Side-chain variation in a minibinder against a CopG family protein

The target was a CopG family DNA-binding protein from Pseudomonadota.

Target sequence: MQYPVLIEDGSETTAFGVVFPDLPGCFSAGDTLGSALLAAREAAAAWIEAAVEAGTAIPAPSGPGDVRNLADGKGWTLHLIDLDRPDDGVR

Starting binder sequence: SFSEEELERLFRAIRAMSRLVFLFRKRDEYSEEELREEIRKLIREIAELIADILDPKILYKIIRNPARDLPPEERELYNEVLDEVFEELQ

The predicted pose of the binder on its target:
């Protein structure tokens, strides 16, 4: 299942930053885009694991259009990350 | 779901996290004492921004992530400072 992320590109003075708008408090940073995205997957896995342990629902991903509106004027780029979710469709 | 205020705090925390990652890119420009102080300052800033949004156990894992790619000596230094700060936050 794909979740949107917002990315702030790295520079000479900053690393790449990644945030999951649908997972409150879930973020990562990395020296390169690749390392930041890898760390983002791990942060999301930890976030989801904690939600499952607490018995709380995992938020559904927002549509790209809704997320892009949040990024407008901020200089952030939109990316989609495929995350493994627990089987929360169990009947 | 997320709020605009929480998102803004997350981006401030991301910028602090970015500075923390960048700090190790330029490791050779710092003494050990300077490095420890900068790491401590940045971790406290991140924790203050996010402490009421995210379970401290999850936040610890997120902040610890950059240490994974560090050489062993720098990883040990980073983890020592991280543990000190999180001990204070209890």
């Amino acid at each position: 299942m794909q979740y949107p992320v917002l990315i702030e590109d790295g520079s000479e003075t900053t690393a790449f930053g990644v945030v999951f708008p649908d997972l409150p408090g879930c973020f990562s940073a990395g020296d390169t885009l690749g390392s930041a995205l890898l760390a983002a997957r791990e942060a999301a896995a930890a976030w989801i694991e904690a939600a499952v342990e607490a018995g709380t629902a995992i938020p559904a991903p927002s549509g790209p259009g809704d997320v892009r509106n949040l990024a407008d004027g901020k200089g952030w780029t939109l990316h989609l990350i495929d995350l493994d979710r627990p089987d929360d469709g169990v009947r | 779901s997320f709020s605009e205020e929480e998102l803004e705090r997350l981006f401030r925390a991301i910028r602090a996290m970015s500075r923390l990652v960048f700090l190790f890119r330029k490791r050779d420009e710092y003494s050990e004492e300077e490095l420890r102080e900068e790491i401590r300052k940045l971790i406290r800033e991140i924790a203050e921004l996010i402490a009421d949004i995210l379970d401290p156990k999850i936040l610890y894992k997120i902040i610890r992530n950059p240490a994974r790619d560090l050489p062993p000596e720098e990883r040990e230094l980073y983890n020592e400072v991280l543990d000190e700060v999180f001990e204070e936050l209890q």

All structures and effects on binding described here were computational predictions, plausible but never measured.

The first candidate combined Ser1→Val and Phe22→Tyr in the binder and left the modelled interaction essentially unchanged. Val1 grazed target Asp22, where serine had made no lasting contact. In the first helix, Tyr22 rested against target Thr13, whereas phenylalanine had also reached Glu12 and Thr14. The starting design remained the incumbent, the best design so far and the basis for the next candidate.

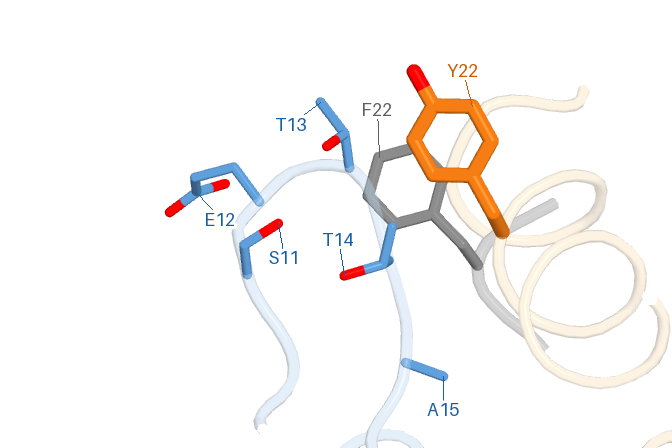
Phe22→Tyr beside target Glu12, Thr13 and Thr14, with the old side chain in gray, the new in orange and target residues in blue. Throughout, dashed lines are the polar contacts of just the one model drawn; the text follows the consensus of the predictions, so the two can differ.

Glu8→Leu with Leu59→Ser made no appreciable difference to the modelled interaction, and neither was kept. Leu8 lay against target Lys74 and Trp76, where glutamate had only brushed the lysine, but Ser59 in the third helix gave up leucine's contact with target Phe27. Gain and loss may have cancelled.

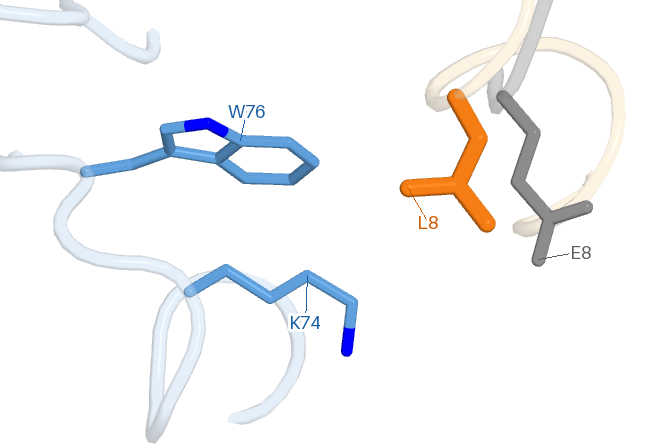
Glu8→Leu beside target Lys74 and Trp76.

With Phe2→Tyr, in the binder's opening loop, the modelled interaction stayed level and the incumbent stood. Tyrosine retained the contact with target Pro21, reached Pro24 and hydrogen-bonded to the backbone of Leu23 and Gly25, all without evident benefit.

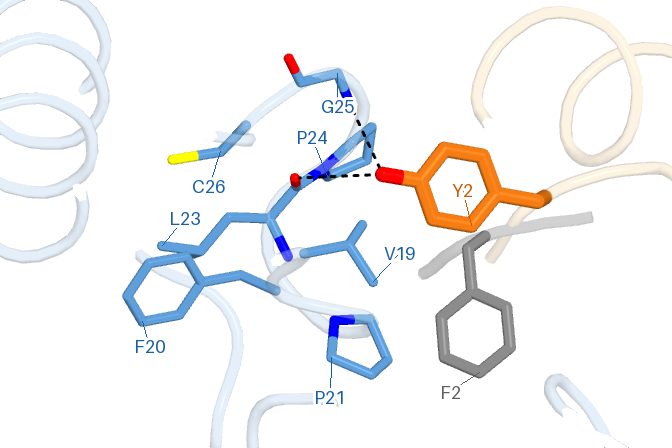
Phe2→Tyr with target Pro21, Leu23, Pro24 and Gly25.

Ile14→Gln, in the first helix, made the modelled interaction much stronger and was carried forward. Glutamine covered the same target strand residues as isoleucine, Gly17, Val19 and Phe27, while adding a hydrogen bond to target Glu8. Binder Ala13 also met target Phe27. The site appeared to suit a side chain with a nonpolar stem for packing and a polar tip for the neighbouring carboxylate.

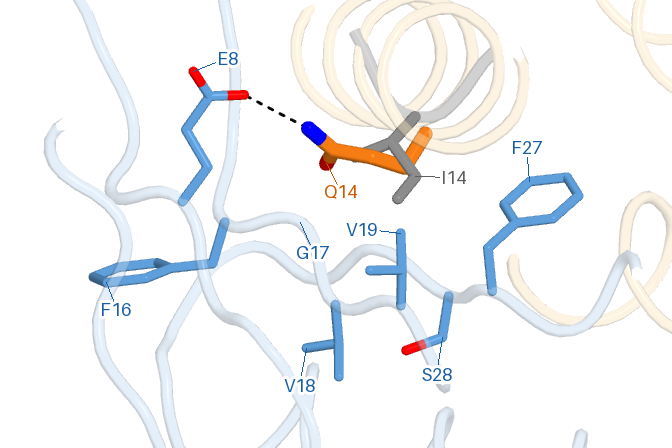
Ile14→Gln among target Glu8, Gly17, Val19 and Phe27.

The modelled interaction weakened with Leu54→Asn, in the loop between the second and third helices, and the change was dropped. Leucine had lain against target Gly25 and Trp47; asparagine instead met Pro24 and bonded to its backbone. The binder shifted, and its Gln14 lost the bond to target Glu8, suggesting that the hydrophobic loop contact had helped hold it in position.

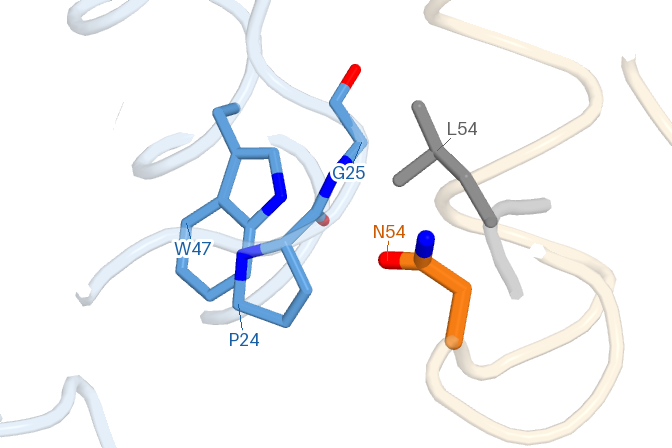
Leu54→Asn near target Pro24, Gly25 and Trp47.

Asn65→Ala, in the third helix, strengthened the modelled interaction and gave a new incumbent. Asparagine had hydrogen-bonded to target Glu42, whereas alanine only skimmed Ala39 and Glu42. The contacts did not explain the gain, although alanine's preference for helices may have contributed.

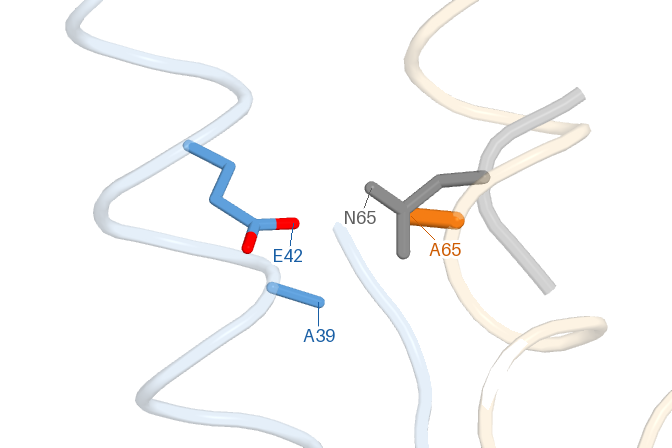
Asn65→Ala opposite target Ala39 and Glu42.

A much weaker modelled interaction followed Gln14→Phe, so glutamine stayed. The ring pressed against target Glu8, Phe16 and Gly17, giving up both the hydrogen bond to Glu8 and the packing with Val19 and Phe27. A rigid aromatic group probably fitted the strand surface poorly, and it offered the carboxylate no polar partner.

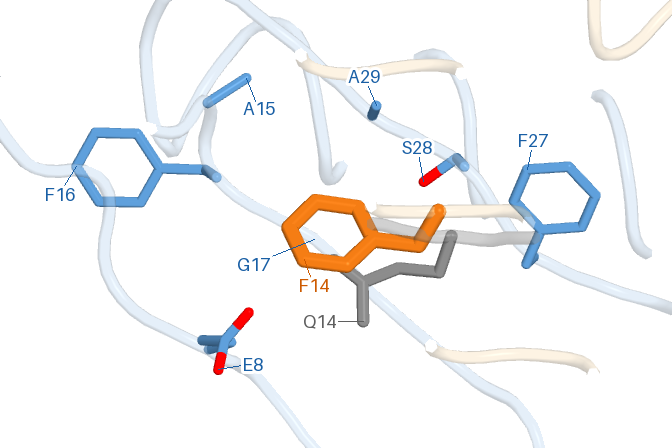
Gln14→Phe with target Glu8, Phe16, Gly17 and Phe27.

Leu10→Phe, one helical turn earlier, also weakened the modelled interaction greatly and was rejected. Both side chains touched target Val19 and Gly25, but phenylalanine reached Pro24 in place of Phe27. The ring may have been too large for the space that leucine occupied.

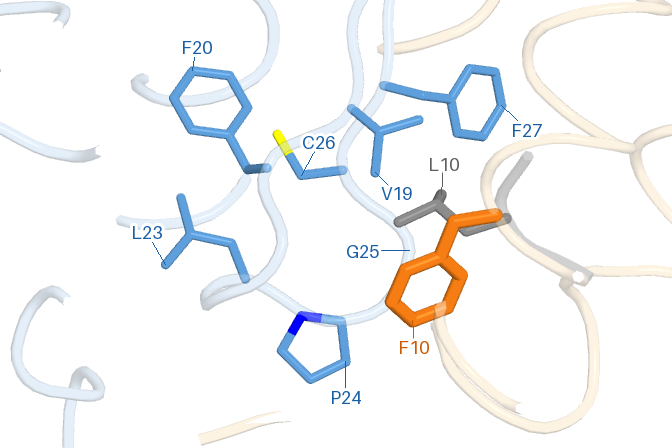
Leu10→Phe among target Val19, Pro24, Gly25 and Phe27.

Ser18→Met left the modelled interaction far weaker than the incumbent's and was not retained. Serine, in the first helix, had sat against target Thr14 and Ala15, and methionine extended further to Glu8, Phe16 and Gly17. Binder Gln14 lost its hydrogen bond to target Glu8, and binder Arg15 its packing there, so the longer side chain probably crowded its neighbours.

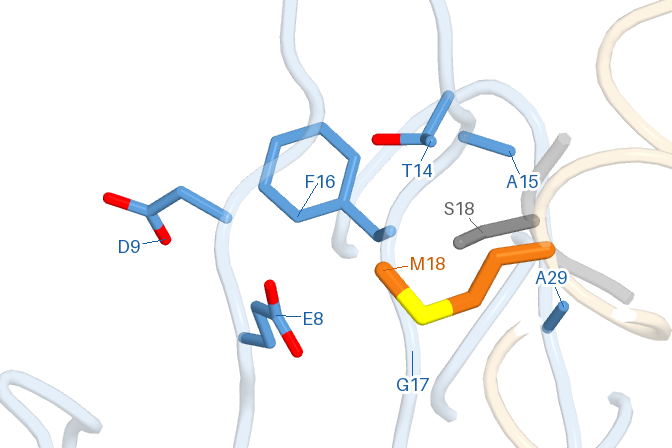
Ser18→Met beside target Glu8 and Thr14 through Gly17.

Together, Leu10→His and Ile50→Met weakened the modelled interaction, and both were discarded. His10 bonded to the backbone of target Gly25 but lost leucine's contact with Phe27. Met50, in the second helix, packed against that target ring, which isoleucine had scarcely reached. A poorly fitting ring at position 10 was again plausible, but the changes were not tested separately.

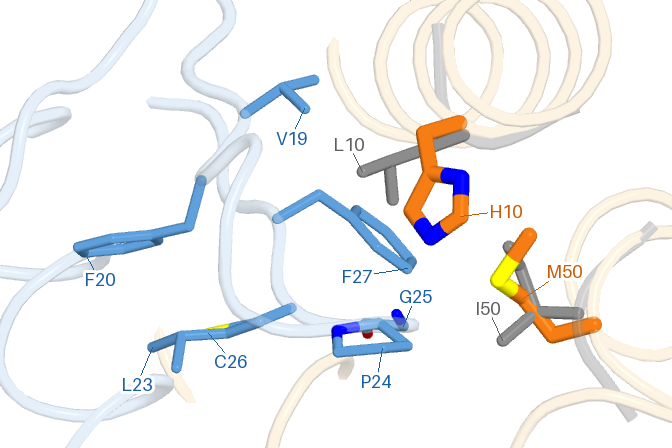
Leu10→His and Ile50→Met near target Val19, Gly25 and Phe27.

Leu10→Thr gave a stronger modelled interaction and entered the incumbent. Threonine preserved leucine's contacts with target Val19, Gly25 and Phe27 and added a hydrogen bond to the Gly25 backbone. Elsewhere, binder Ser18 bonded to the backbone of target Ala15 and Phe16, and binder Ile50 settled against target Phe27. The gain may have reflected these adjustments as much as the new hydroxyl.

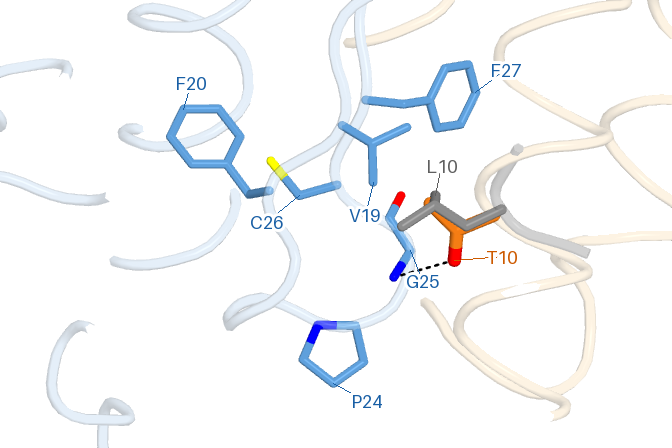
Leu10→Thr with target Val19, Gly25 and Phe27.

The modelled interaction held steady with Arg68→His, which was not adopted. In the third helix, a hydrogen bond to target Glu42 replaced a salt bridge to the same residue, suggesting that a full positive charge was dispensable there.

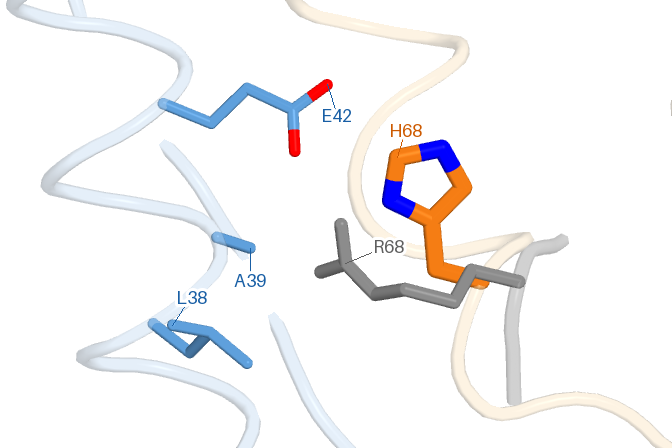
Arg68→His opposite target Leu38, Ala39 and Glu42.

Pairing Arg15→Met with Met17→Glu in the first helix made the modelled interaction much weaker, and the incumbent stood. Met15 found no stable contact to replace arginine's salt bridge with target Glu8. Glu17 still touched target Phe27 but no longer Ala29. The binder moved, and its Thr10 lost the bond to target Gly25. Breaking the charge pair, placing a carboxylate on a nonpolar surface, or both could have been responsible.

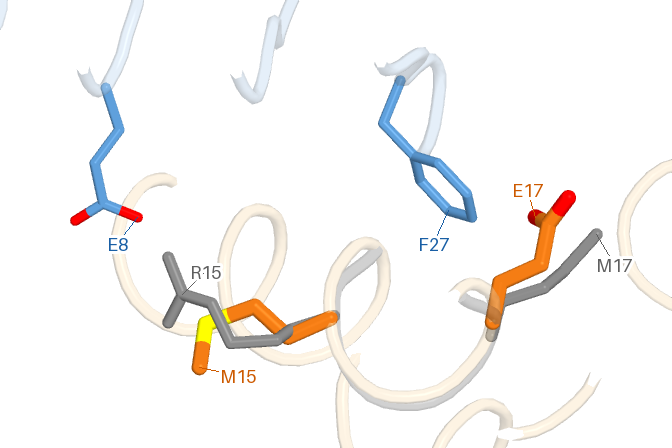
Arg15→Met and Met17→Glu with target Glu8 and Phe27, the old binder superimposed on the new pose.

Thr10→Arg with Arg25→His sharply weakened the modelled interaction and was set aside. Arg10 abandoned threonine's contacts with target Val19, Gly25 and Phe27, instead lying against Pro24 and bonding to the backbone of Phe20 and Pro21. Further along the helix, His25 hydrogen-bonded to target Asp31 but lacked arginine's salt bridge. Both excess bulk at position 10 and lost charge at position 25 were possible causes.

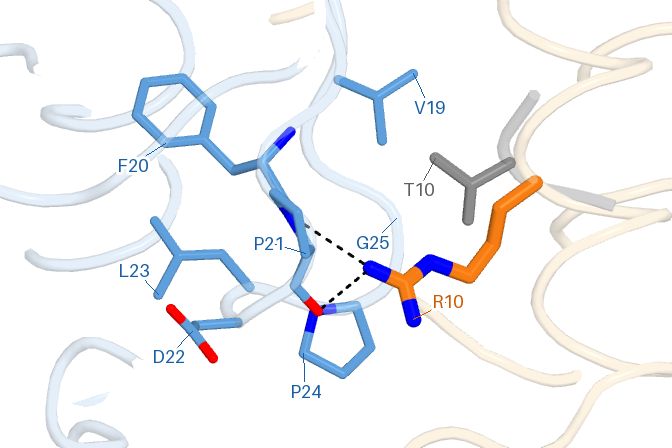
Thr10→Arg beside target Val19 through Gly25.

Phe2→Ile had little effect on the modelled interaction and was not carried forward. Isoleucine met target Pro21 and Pro24 just as phenylalanine had, so this loop contact did not seem to require an aromatic ring.

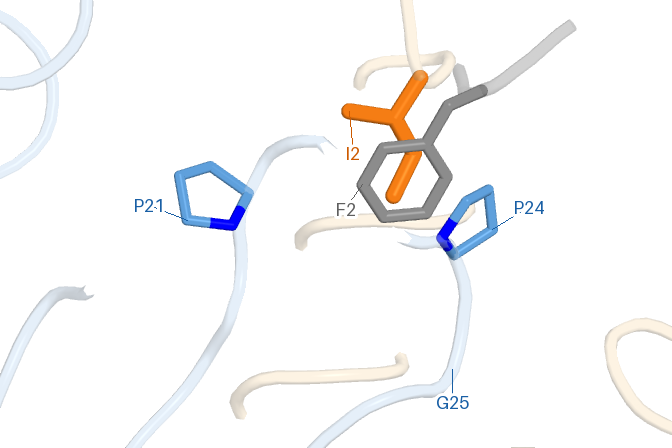
Phe2→Ile near target Pro21, Pro24 and Gly25.

The modelled interaction grew stronger with Met17→Leu and Phe22→Ala, and this candidate became the incumbent. Leu17 kept methionine's contacts with target Phe27 and Ala29 and added Ser28. Ala22 stayed against target Thr13 and Thr14 but released Glu12. Binder Arg25 exchanged its bond to the backbone of target Asp31 for bonds to the backbone of Ser11 and Thr14. Leucine may have fitted the strand better, or alanine may have cleared a path for Arg25; neither change could be credited alone.

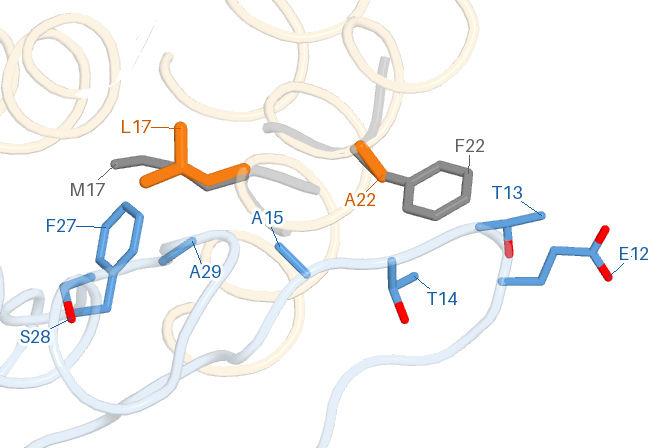
Met17→Leu and Phe22→Ala with target Glu12 through Ala15 and Phe27 through Ala29.

Thr10→Leu left the modelled interaction about where it was, and threonine was retained. Leucine covered target Val19, Gly25 and Phe27 without the backbone hydrogen bond, while binder Ile50 and Leu54 lost contact with target Phe27 and Trp47, respectively. The contacts did not explain why threonine's earlier advantage had faded; it may have depended on the surrounding sequence.

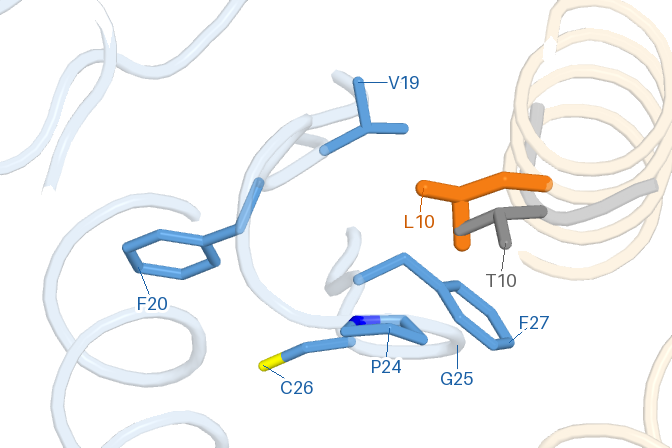
Thr10→Leu among target Val19, Gly25 and Phe27.

The best design overall carried Leu10→Thr, Ile14→Gln, Met17→Leu, Phe22→Ala and Asn65→Ala. Its interface was predicted with confidence, and its modelled interaction was much stronger than that of the starting design.

Final binder sequence: SFSEEELERTFRAQRALSRLVALFRKRDEYSEEELREEIRKLIREIAELIADILDPKILYKIIRAPARDLPPEERELYNEVLDEVFEELQ

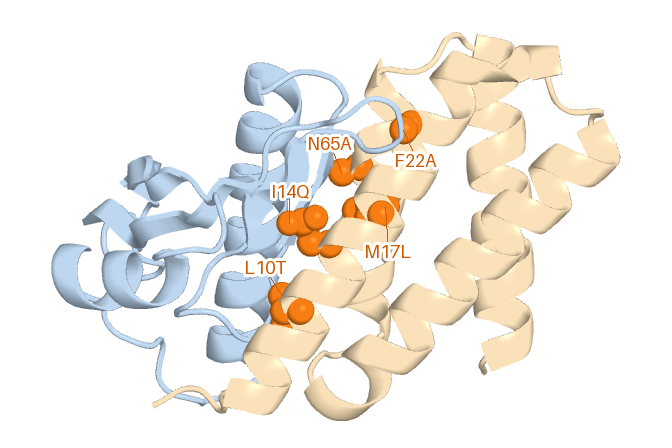
The final complex, with the target in pale blue, the binder in pale orange and side chains that differ from the start as orange spheres.

Taken together, the predictions favored a binder whose first helix lay across the target's strands, covering Val19 and Phe27 while supplying polar partners to Glu8. On the binder, this meant glutamine at position 14, a small residue such as serine at 18, and threonine or leucine at 10. Leucine at 17 and alanine at 22 were favored as a pair. Binder Arg15 and Arg25 formed salt bridges with target Glu8 and Asp31, respectively, although neither was varied alone. Hydrophobic binder residues completed the interface, with Phe11 against target Leu6, Val19 and Trp76, Leu54 against target Gly25 and Trp47, and Ile46, Ile50, Leu59 and Ile62 around target Phe27. Alanine was preferred to asparagine at binder position 65, while positions 2 and 68 tolerated the alternatives tried.

The predictions disfavored phenylalanine at binder positions 10 and 14, methionine at 18 and asparagine at 54. Less directly, paired changes argued against histidine or arginine at 10, an acid at 17, and removing the arginines at 15 and 25. Added contacts were no guarantee of a stronger modelled interaction, particularly when they displaced the packing on target Phe27 or the hydrogen bond to target Glu8.